Target, the immunity protein 63 domain-containing protein from Gimesia: MIDYENLAKICNEEFEPIKNKYGFEDFYPCGTKYTPKAFAKNETTGILFEYEMRENCISEFLYRLPEGDFEPTRKDGTRINSNEFYDILDLLSLRNSTESDSNNSTGFIDESLNKTINSYLEITLRHAEDILCGDFSVFAELKKIVIARAKKYGVQLRRT

Starting minibinder: MELSDEELKDELMKIFVKKIKEFLKKSGDDGKSVDSAIDALDSPLDDIELTTHDKRIIRIAKRIIRYLKYLFKYLDEE

This is the structural model for those sequences.
């Protein structure tokens, strides 16, 4: 069973190359008791891992940080709303269309949490260096992908 | 006749979105919270797990839920 303290520990173990090369602080556990999360940041960029218990799946999100302190969740573990984050798998789809089949299995814990997080490390190192360094120019393309998906399936939340 | 993975994903996505809209409609205006929308995803997954033994279909449904959870978090205003 994955809890958020174990998730943060494994993220720190597997993402050590990212922390050293790009100046990230240690991942700290956060989230709710039902949705473990781990978050780390540098001056410009946050990395959030979320465990979805029902799906047995890990997601990685990349955040553009506002100025000052930023935490992706409140004290009670609920999410703080932001439009400045994207799923790493959308980035992978944009930058590596030839590996779409492996994309379909990424994030699911088929063997171990360590291997799942390590597969995210490989994608992050290969494709996300600009984002890790604070260059968010690609976010415009990622926004187009997300908005197009919402339009295709008619998804919207009623907020005014 | 067997659907491709992409065709099955599109069909399941349409079903899930329809069920979520029905759930949020019943919740009224206060049904705007991201957590309520995410919780609504459990019902269609339960329905599929109860009605099929096909691991391929269940895996695709779980991917759809992952995408919808992300989409709801992203479209949450502010």
């Amino acid at each position: 069973m994955i809890d958020y303290e174990n998730l943060a520990k494994i993220c720190n173990e597997e993402f050590e190359p990212i922390k050293n090369k790009y100046g990230f602080e240690d991942f700290y556990p956060c989230g709710t008791k039902y949705t473990p999360k781990a978050f780390a940041k540098n001056e410009t960029t946050g990395i959030l891992f979320e465990y979805e218990m029902r799906e047995n799946c890990i997601s990685e999100f990349l955040y553009r940080l506002p100025e000052g302190d930023f935490e992706p969740t409140r004290k009670d573990g609920t999410r703080i709303n932001s439009n400045e984050f994207y799923d790493i798998l959308d980035l992978l789809s944009l930058r590596n269309s030839t590996e779409s089949d492996s994309n379909n299995s990424t994030g699911f814990i088929d063997e171990s949490l360590n291997k799942t997080i390590n597969s995210y490390l490989e994608i992050t190192l290969r494709h996300a260096e600009d984002i890790l360094c604070g260059d968010f120019s690609v976010f415009a393309e990622l926004k187009k992908i997300v908005i197009a998906r919402a339009k295709k399936y008619g998804v919207q939340l009623r907020r005014t | 006749m067997e659907l491709s993975d992409e065709e099955l994903k599109d069909e399941l996505m349409k079903i899930f979105v329809k069920k979520i809209k029905e759930f949020l409609k019943k919740s009224g205006d206060d049904g705007k919270s991201v957590d309520s929308a995410i919780d609504a995803l459990d019902s269609p997954l339960d329905d599929i797990e109860l009605t099929t033994h096909d691991k391929r279909i269940i895996r695709i449904a779980k991917r759809i839920i992952r995408y919808l959870k992300y989409l709801f978090k992203y479209l949450d205003e502010e």

The site combines a charged patch (target E50, E52, R54, E55), strands bearing target F61, F85, Y86 and D87, and a helix and loop running from target V146 to R158. The binder's third helix lies across it, with its first helix beside target Y153 and its second beside target R54. All structures and effects on binding here come from computer prediction, not from measurement.

What does K21Y+R63L+Y67T do to the starting design?

Prediction: Binding is reduced, and the binder adopts a different pose. Binder L63 lies against target F61, D87 and R149, whereas the arginine touched target N104 and F108. Binder T67 leaves target R149 for F85 and V146, and binder Y21 reaches target V155 and Q156. The starting design remains the working design.

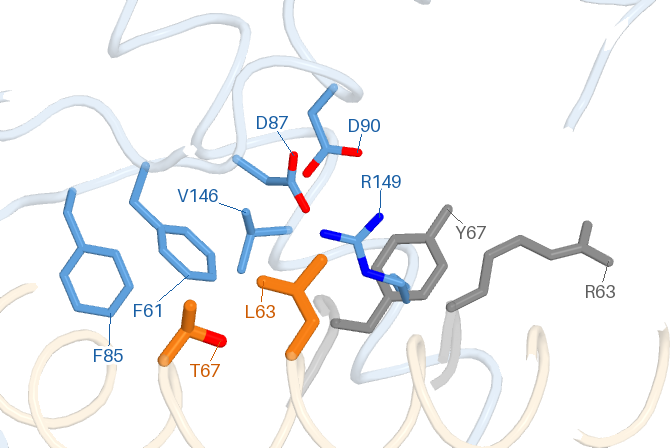
R63L and Y67T near target F61, F85 and R149, with the old binder laid onto the new pose (old side chains gray, new ones orange, target residues blue). Only one of the repeated predictions is pictured each time, with dashes for its possible hydrogen bonds; the text counts only contacts that most of the models share.

How does R59Y+R63H+K73Q fare?

Prediction: These changes impair binding, and no reliable pose emerges. Binder R59 had paired with target D110, and binder K73 with target E50 and E52. Removing positive charge opposite these acids is a plausible cause.

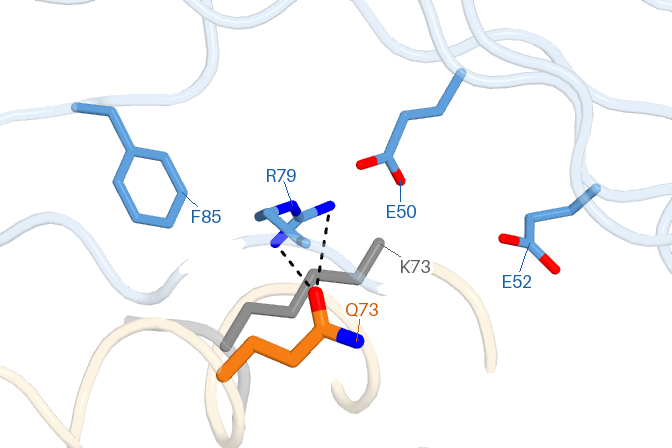
K73Q with target E50, E52 and R79.

What about K21Y+R63L+L75F?

Prediction: Binding is improved. Binder L75 only grazed the target, but the larger phenylalanine rests on target V146, I147, A150 and L157, probably burying more nonpolar surface. Binder Y21 trades the lysine's hydrogen bond to the target G154 backbone for one to Q156, while L63 keeps the arginine's contacts with target N104 and F108. Both also appeared in the first design, so the difference lies in gaining F75, keeping Y67, or both. This becomes the working design.

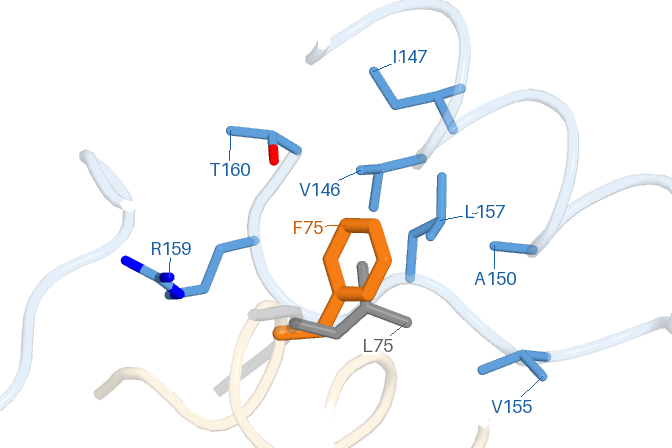
L75F among target V146, I147, A150 and L157.

What follows from I64A+R66K?

Prediction: Binding is improved. Like the arginine, binder K66 forms a salt bridge with target D87 and hydrogen bonds to target S59 and the T106 backbone. It gives up target Y120 and L89 and touches C57. Position 64 has no lasting target contact either way, and the contacts do not clearly explain the gain. Both changes join the working design.

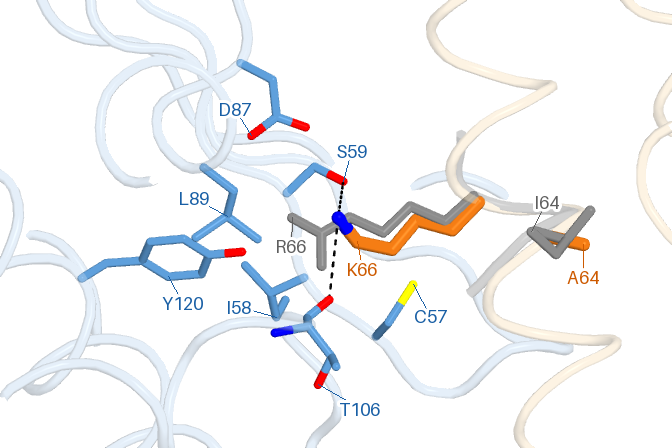
R66K and I64A with target C57, S59, D87 and T106.

How does K14Q+K62L+I65V compare?

Prediction: Binding is greatly reduced, with no dependable pose. Binder K62 and I65 both lay against target E55, while K14 was peripheral. Leucine cannot offer that acid a positive charge, which may contribute.

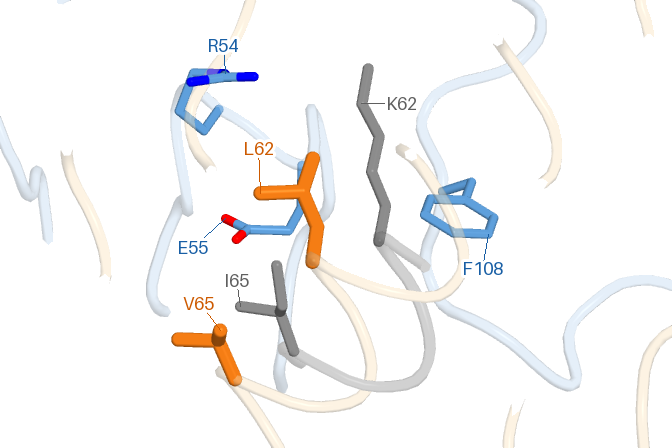
K62L and I65V laid onto the earlier pose, beside target R54, E55 and F108.

What happens with I38F+I65V+E77P?

Prediction: This set strongly impairs binding. Binder V65 still touches target E55, F38 has no lasting contact and P77 only brushes the target. Elsewhere, binder D10 loses target Y153 and binder K66 loses its salt bridge to target D87. The local contacts do not explain these distant losses.

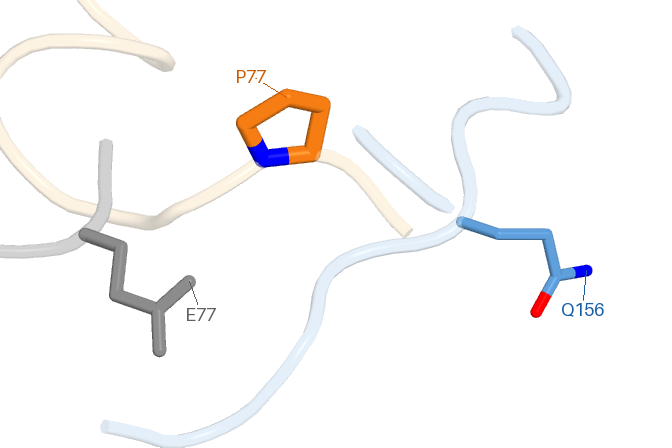
E77P near target Q156, with the old binder laid onto the new pose.

What is the effect of K14N+F75H?

Prediction: Binding is sharply reduced. Binder H75 leaves the nonpolar patch around target V146 and L157 for target S82 and R158. The more polar ring probably suits that patch poorly. However, binder N14 may share the blame: it remains marginal, but nearby D10 loses target Y153.

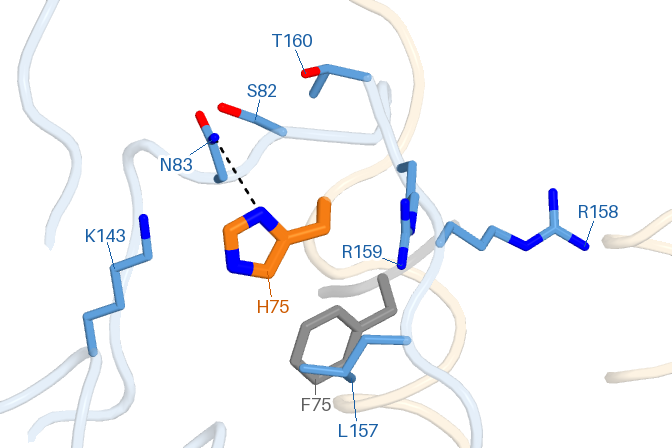
F75H with target S82, L157 and R158.

Where does M13A+D42N+L45V lead?

Prediction: Binding is greatly reduced. Binder A13 still touches target Y153, but N42 cannot form a salt bridge with target R54, and the shorter V45 no longer reaches that arginine. Binder D46 and E49 also lose their bridges to it, although D39 gains one. Disturbing this acidic cluster is a likely cost.

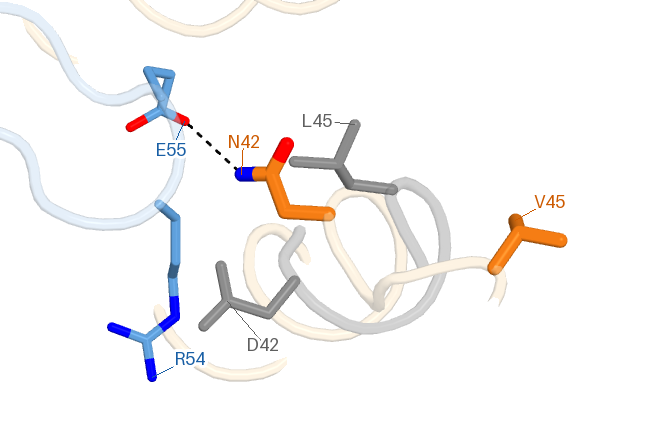
D42N and L45V beside target R54 and E55.

And E6Q+E49I+K69E?

Prediction: These changes severely impair binding. Binder K69 had bridged target E52 and E55. Glutamate puts a negative charge beside both, and pairing with target R54 apparently fails to compensate. Binder I49 also gives up a salt bridge to target R54, while position 6 stays off the interface.

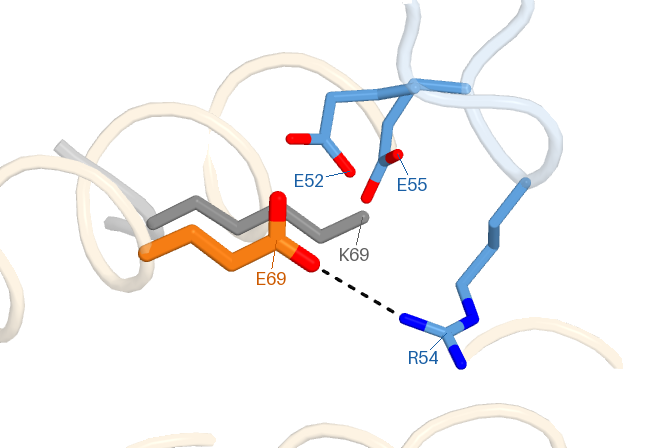
K69E among target E52, R54 and E55.

What does F75V+E77K do?

Prediction: Binding is essentially unchanged. Binder V75 keeps only target L157 from the phenylalanine's patch, while binder K77 settles against target N83 and F85. Either these effects offset each other or a smaller nonpolar residue suffices at 75. The working design keeps F75 and E77.

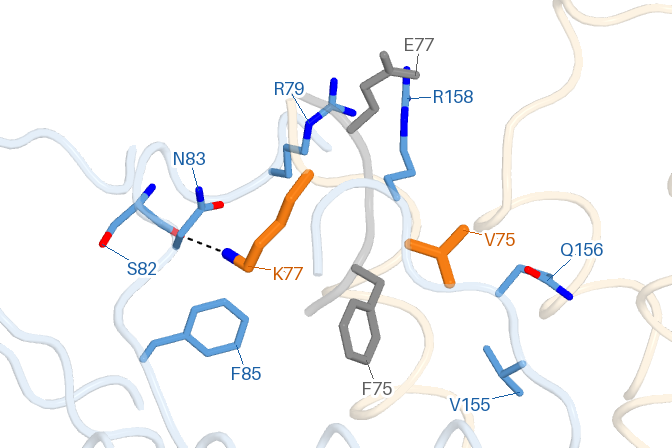
F75V and E77K with target N83, F85 and V155.

How does D35Q+Y67F+K69N turn out?

Prediction: Binding is greatly reduced, and the pose is uncertain. Binder D35 and Y67 had only slight contact with the target, whereas K69 paired with target E52 and E55. Both reversing and neutralizing that charge have now accompanied large losses, suggesting that it matters, though neither change was made alone.

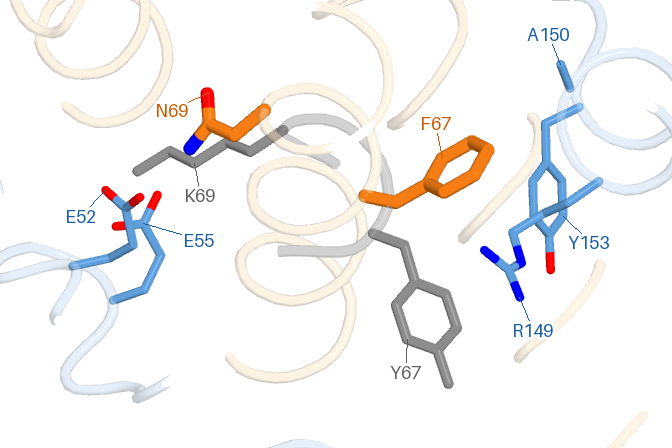
Y67F and K69N with target E52, E55 and R149.

What comes of Y21H+D76G?

Prediction: Binding is about unchanged. Binder H21 loses the tyrosine's hold on target V155 and Q156, and G76 loses the aspartate's salt bridge to target R79. These edge contacts appear dispensable here. The working design stays as it is.

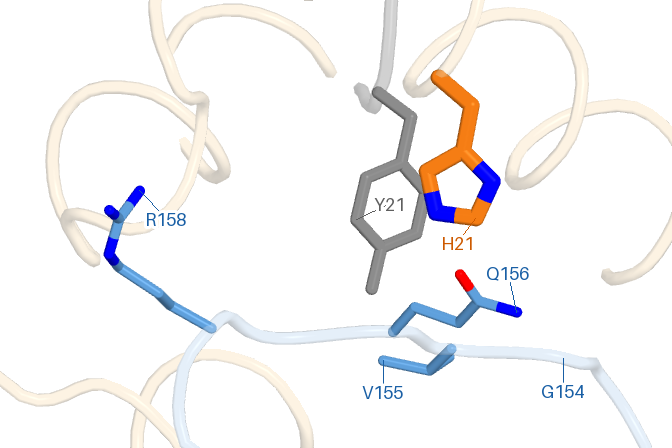
Y21H beside target G154, V155 and Q156.

What about G31E+I38T+E77P?

Prediction: Binding is improved. The new side chains hardly meet the target: binder E31 skims target R74, while T38 and P77 make no lasting contact. Binder K73, however, gains target F61, F85 and a backbone hydrogen bond to R158, while losing its bridge to target E52. Proline may reshape the binder's tail, but E77P also appeared in a much poorer design, so it cannot take the credit alone. All three changes enter the working design.

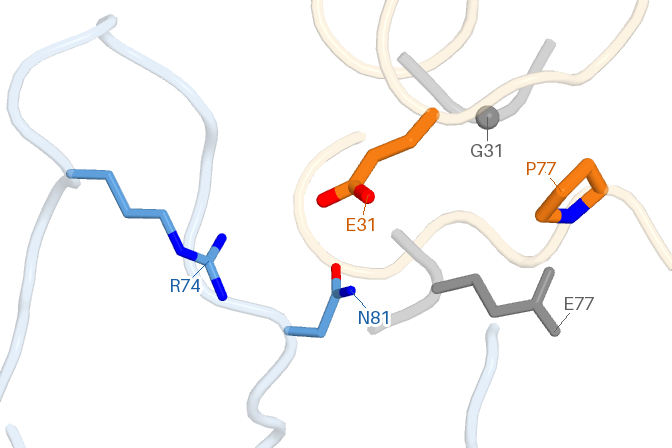
E77P and G31E with target R74 and N81, the old binder laid onto the new pose.

How does Y21R+L71Q+E78H perform?

Prediction: This combination impairs binding. Binder Q71 keeps the leucine's neighbors, target R149, A150 and V155, and adds hydrogen bonds to target R149 and the V146 backbone. These may not repay the cost of placing an amide in a largely nonpolar spot. Binder R21 shifts from target Q156 to G154, and position 78 stays marginal.

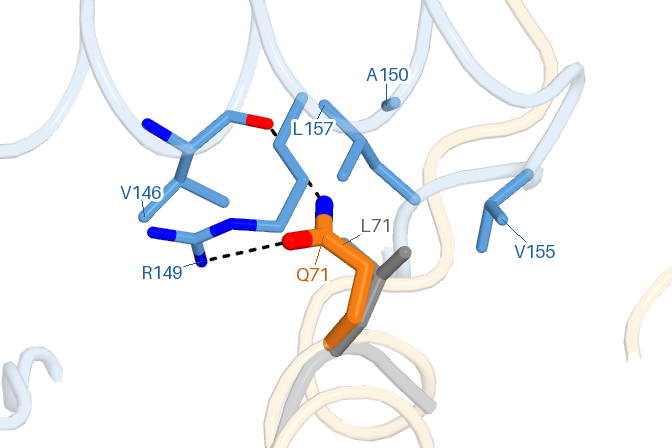
L71Q among target V146, R149, A150 and V155.

What is the result of V17M+K32R+K66V?

Prediction: Binding is reduced, and the pose shifts. Binder V66 touches target E55 and C57 but cannot reproduce the lysine's bonds to target S59, D87 and T106. Binder R32 brings like charge near target R158. Either could outweigh the contact binder M17 adds with target Y153.

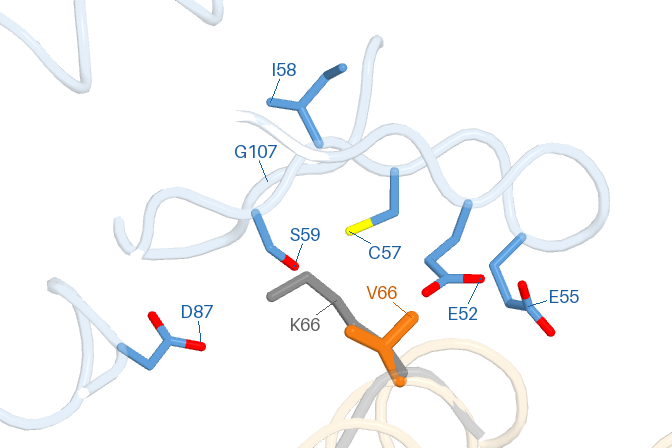
K66V with target E55, C57, S59 and D87.

What does I65V+Y74L do?

Prediction: Binding is reduced. Binder L74 still rests on target F85 and V146, but loses target L157 and the tyrosine's hydrogen bonds to the F85 and R158 backbones. The tyrosine's reach and hydroxyl probably help. Binder V65 keeps target E55, though every design carrying it has fared worse.

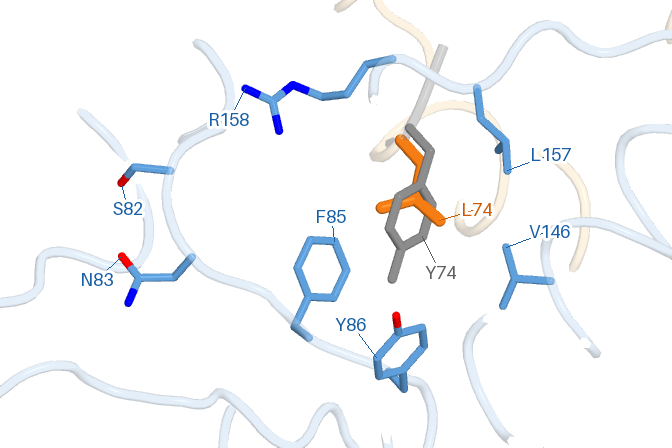
Y74L with target F85, V146, L157 and R158.

How does D10S+M13Q+D76Q fare?

Prediction: These changes strongly impair binding. Binder S10 loses the aspartate's salt bridge to target K152 and its hydrogen bond to Y153, although binder Q13 bonds to that tyrosine. Binder Q76 withdraws from target Q156, L157 and R158. Glycine was tolerated at 76 in an earlier background, so suspicion leans toward the first helix.

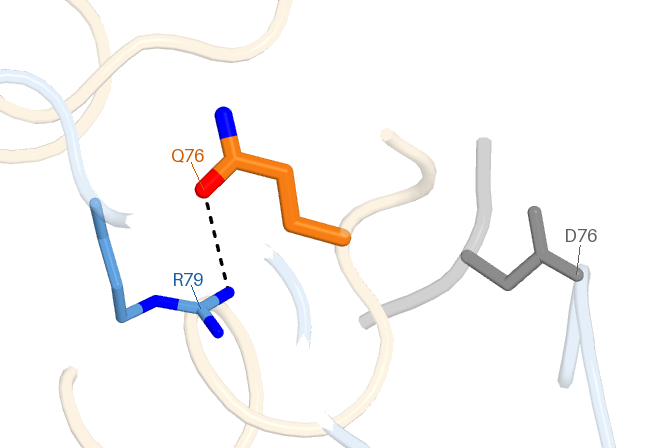
D76Q near target R79, with the old binder laid onto the new pose.

The best design overall carries K21Y+G31E+I38T+R63L+I64A+R66K+L75F+E77P. It has a confidently modelled interface, and its predicted binding is greatly improved over the start.

Final sequence: MELSDEELKDELMKIFVKKIYEFLKKSGDDEKSVDSATDALDSPLDDIELTTHDKRIIRIAKLAIKYLKYLFKYFDPE

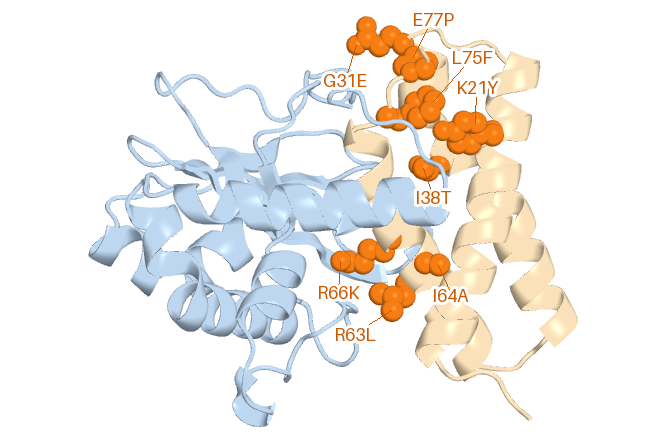
The final complex, with the target pale blue, the binder pale orange and side chains that differ from the start as orange spheres.

The predictions favor a third helix with a positively charged stretch followed by an aromatic and nonpolar one, although changes made in groups leave each position's role an inference. Binder R59, K66, K69 and K73 face target D110, D87, E52/E55 and E50 respectively, with binder K62 and I65 against target E55. Binder Y70, never varied, and Y74 cover target F85 and V146 while hydrogen bonding to the target backbone. Leucine suits binder position 71, against target A150 and V155, and phenylalanine or valine suits 75. On the flanks, the predictions favor acids at binder 10, for target K152 and Y153, and at binder 42, for target R54. Binder positions 21 and 76 seem more forgiving.

The changes to avoid are those that remove or reverse these charges, put polar side chains at binder 71 or 75, or shorten binder I65 or Y74.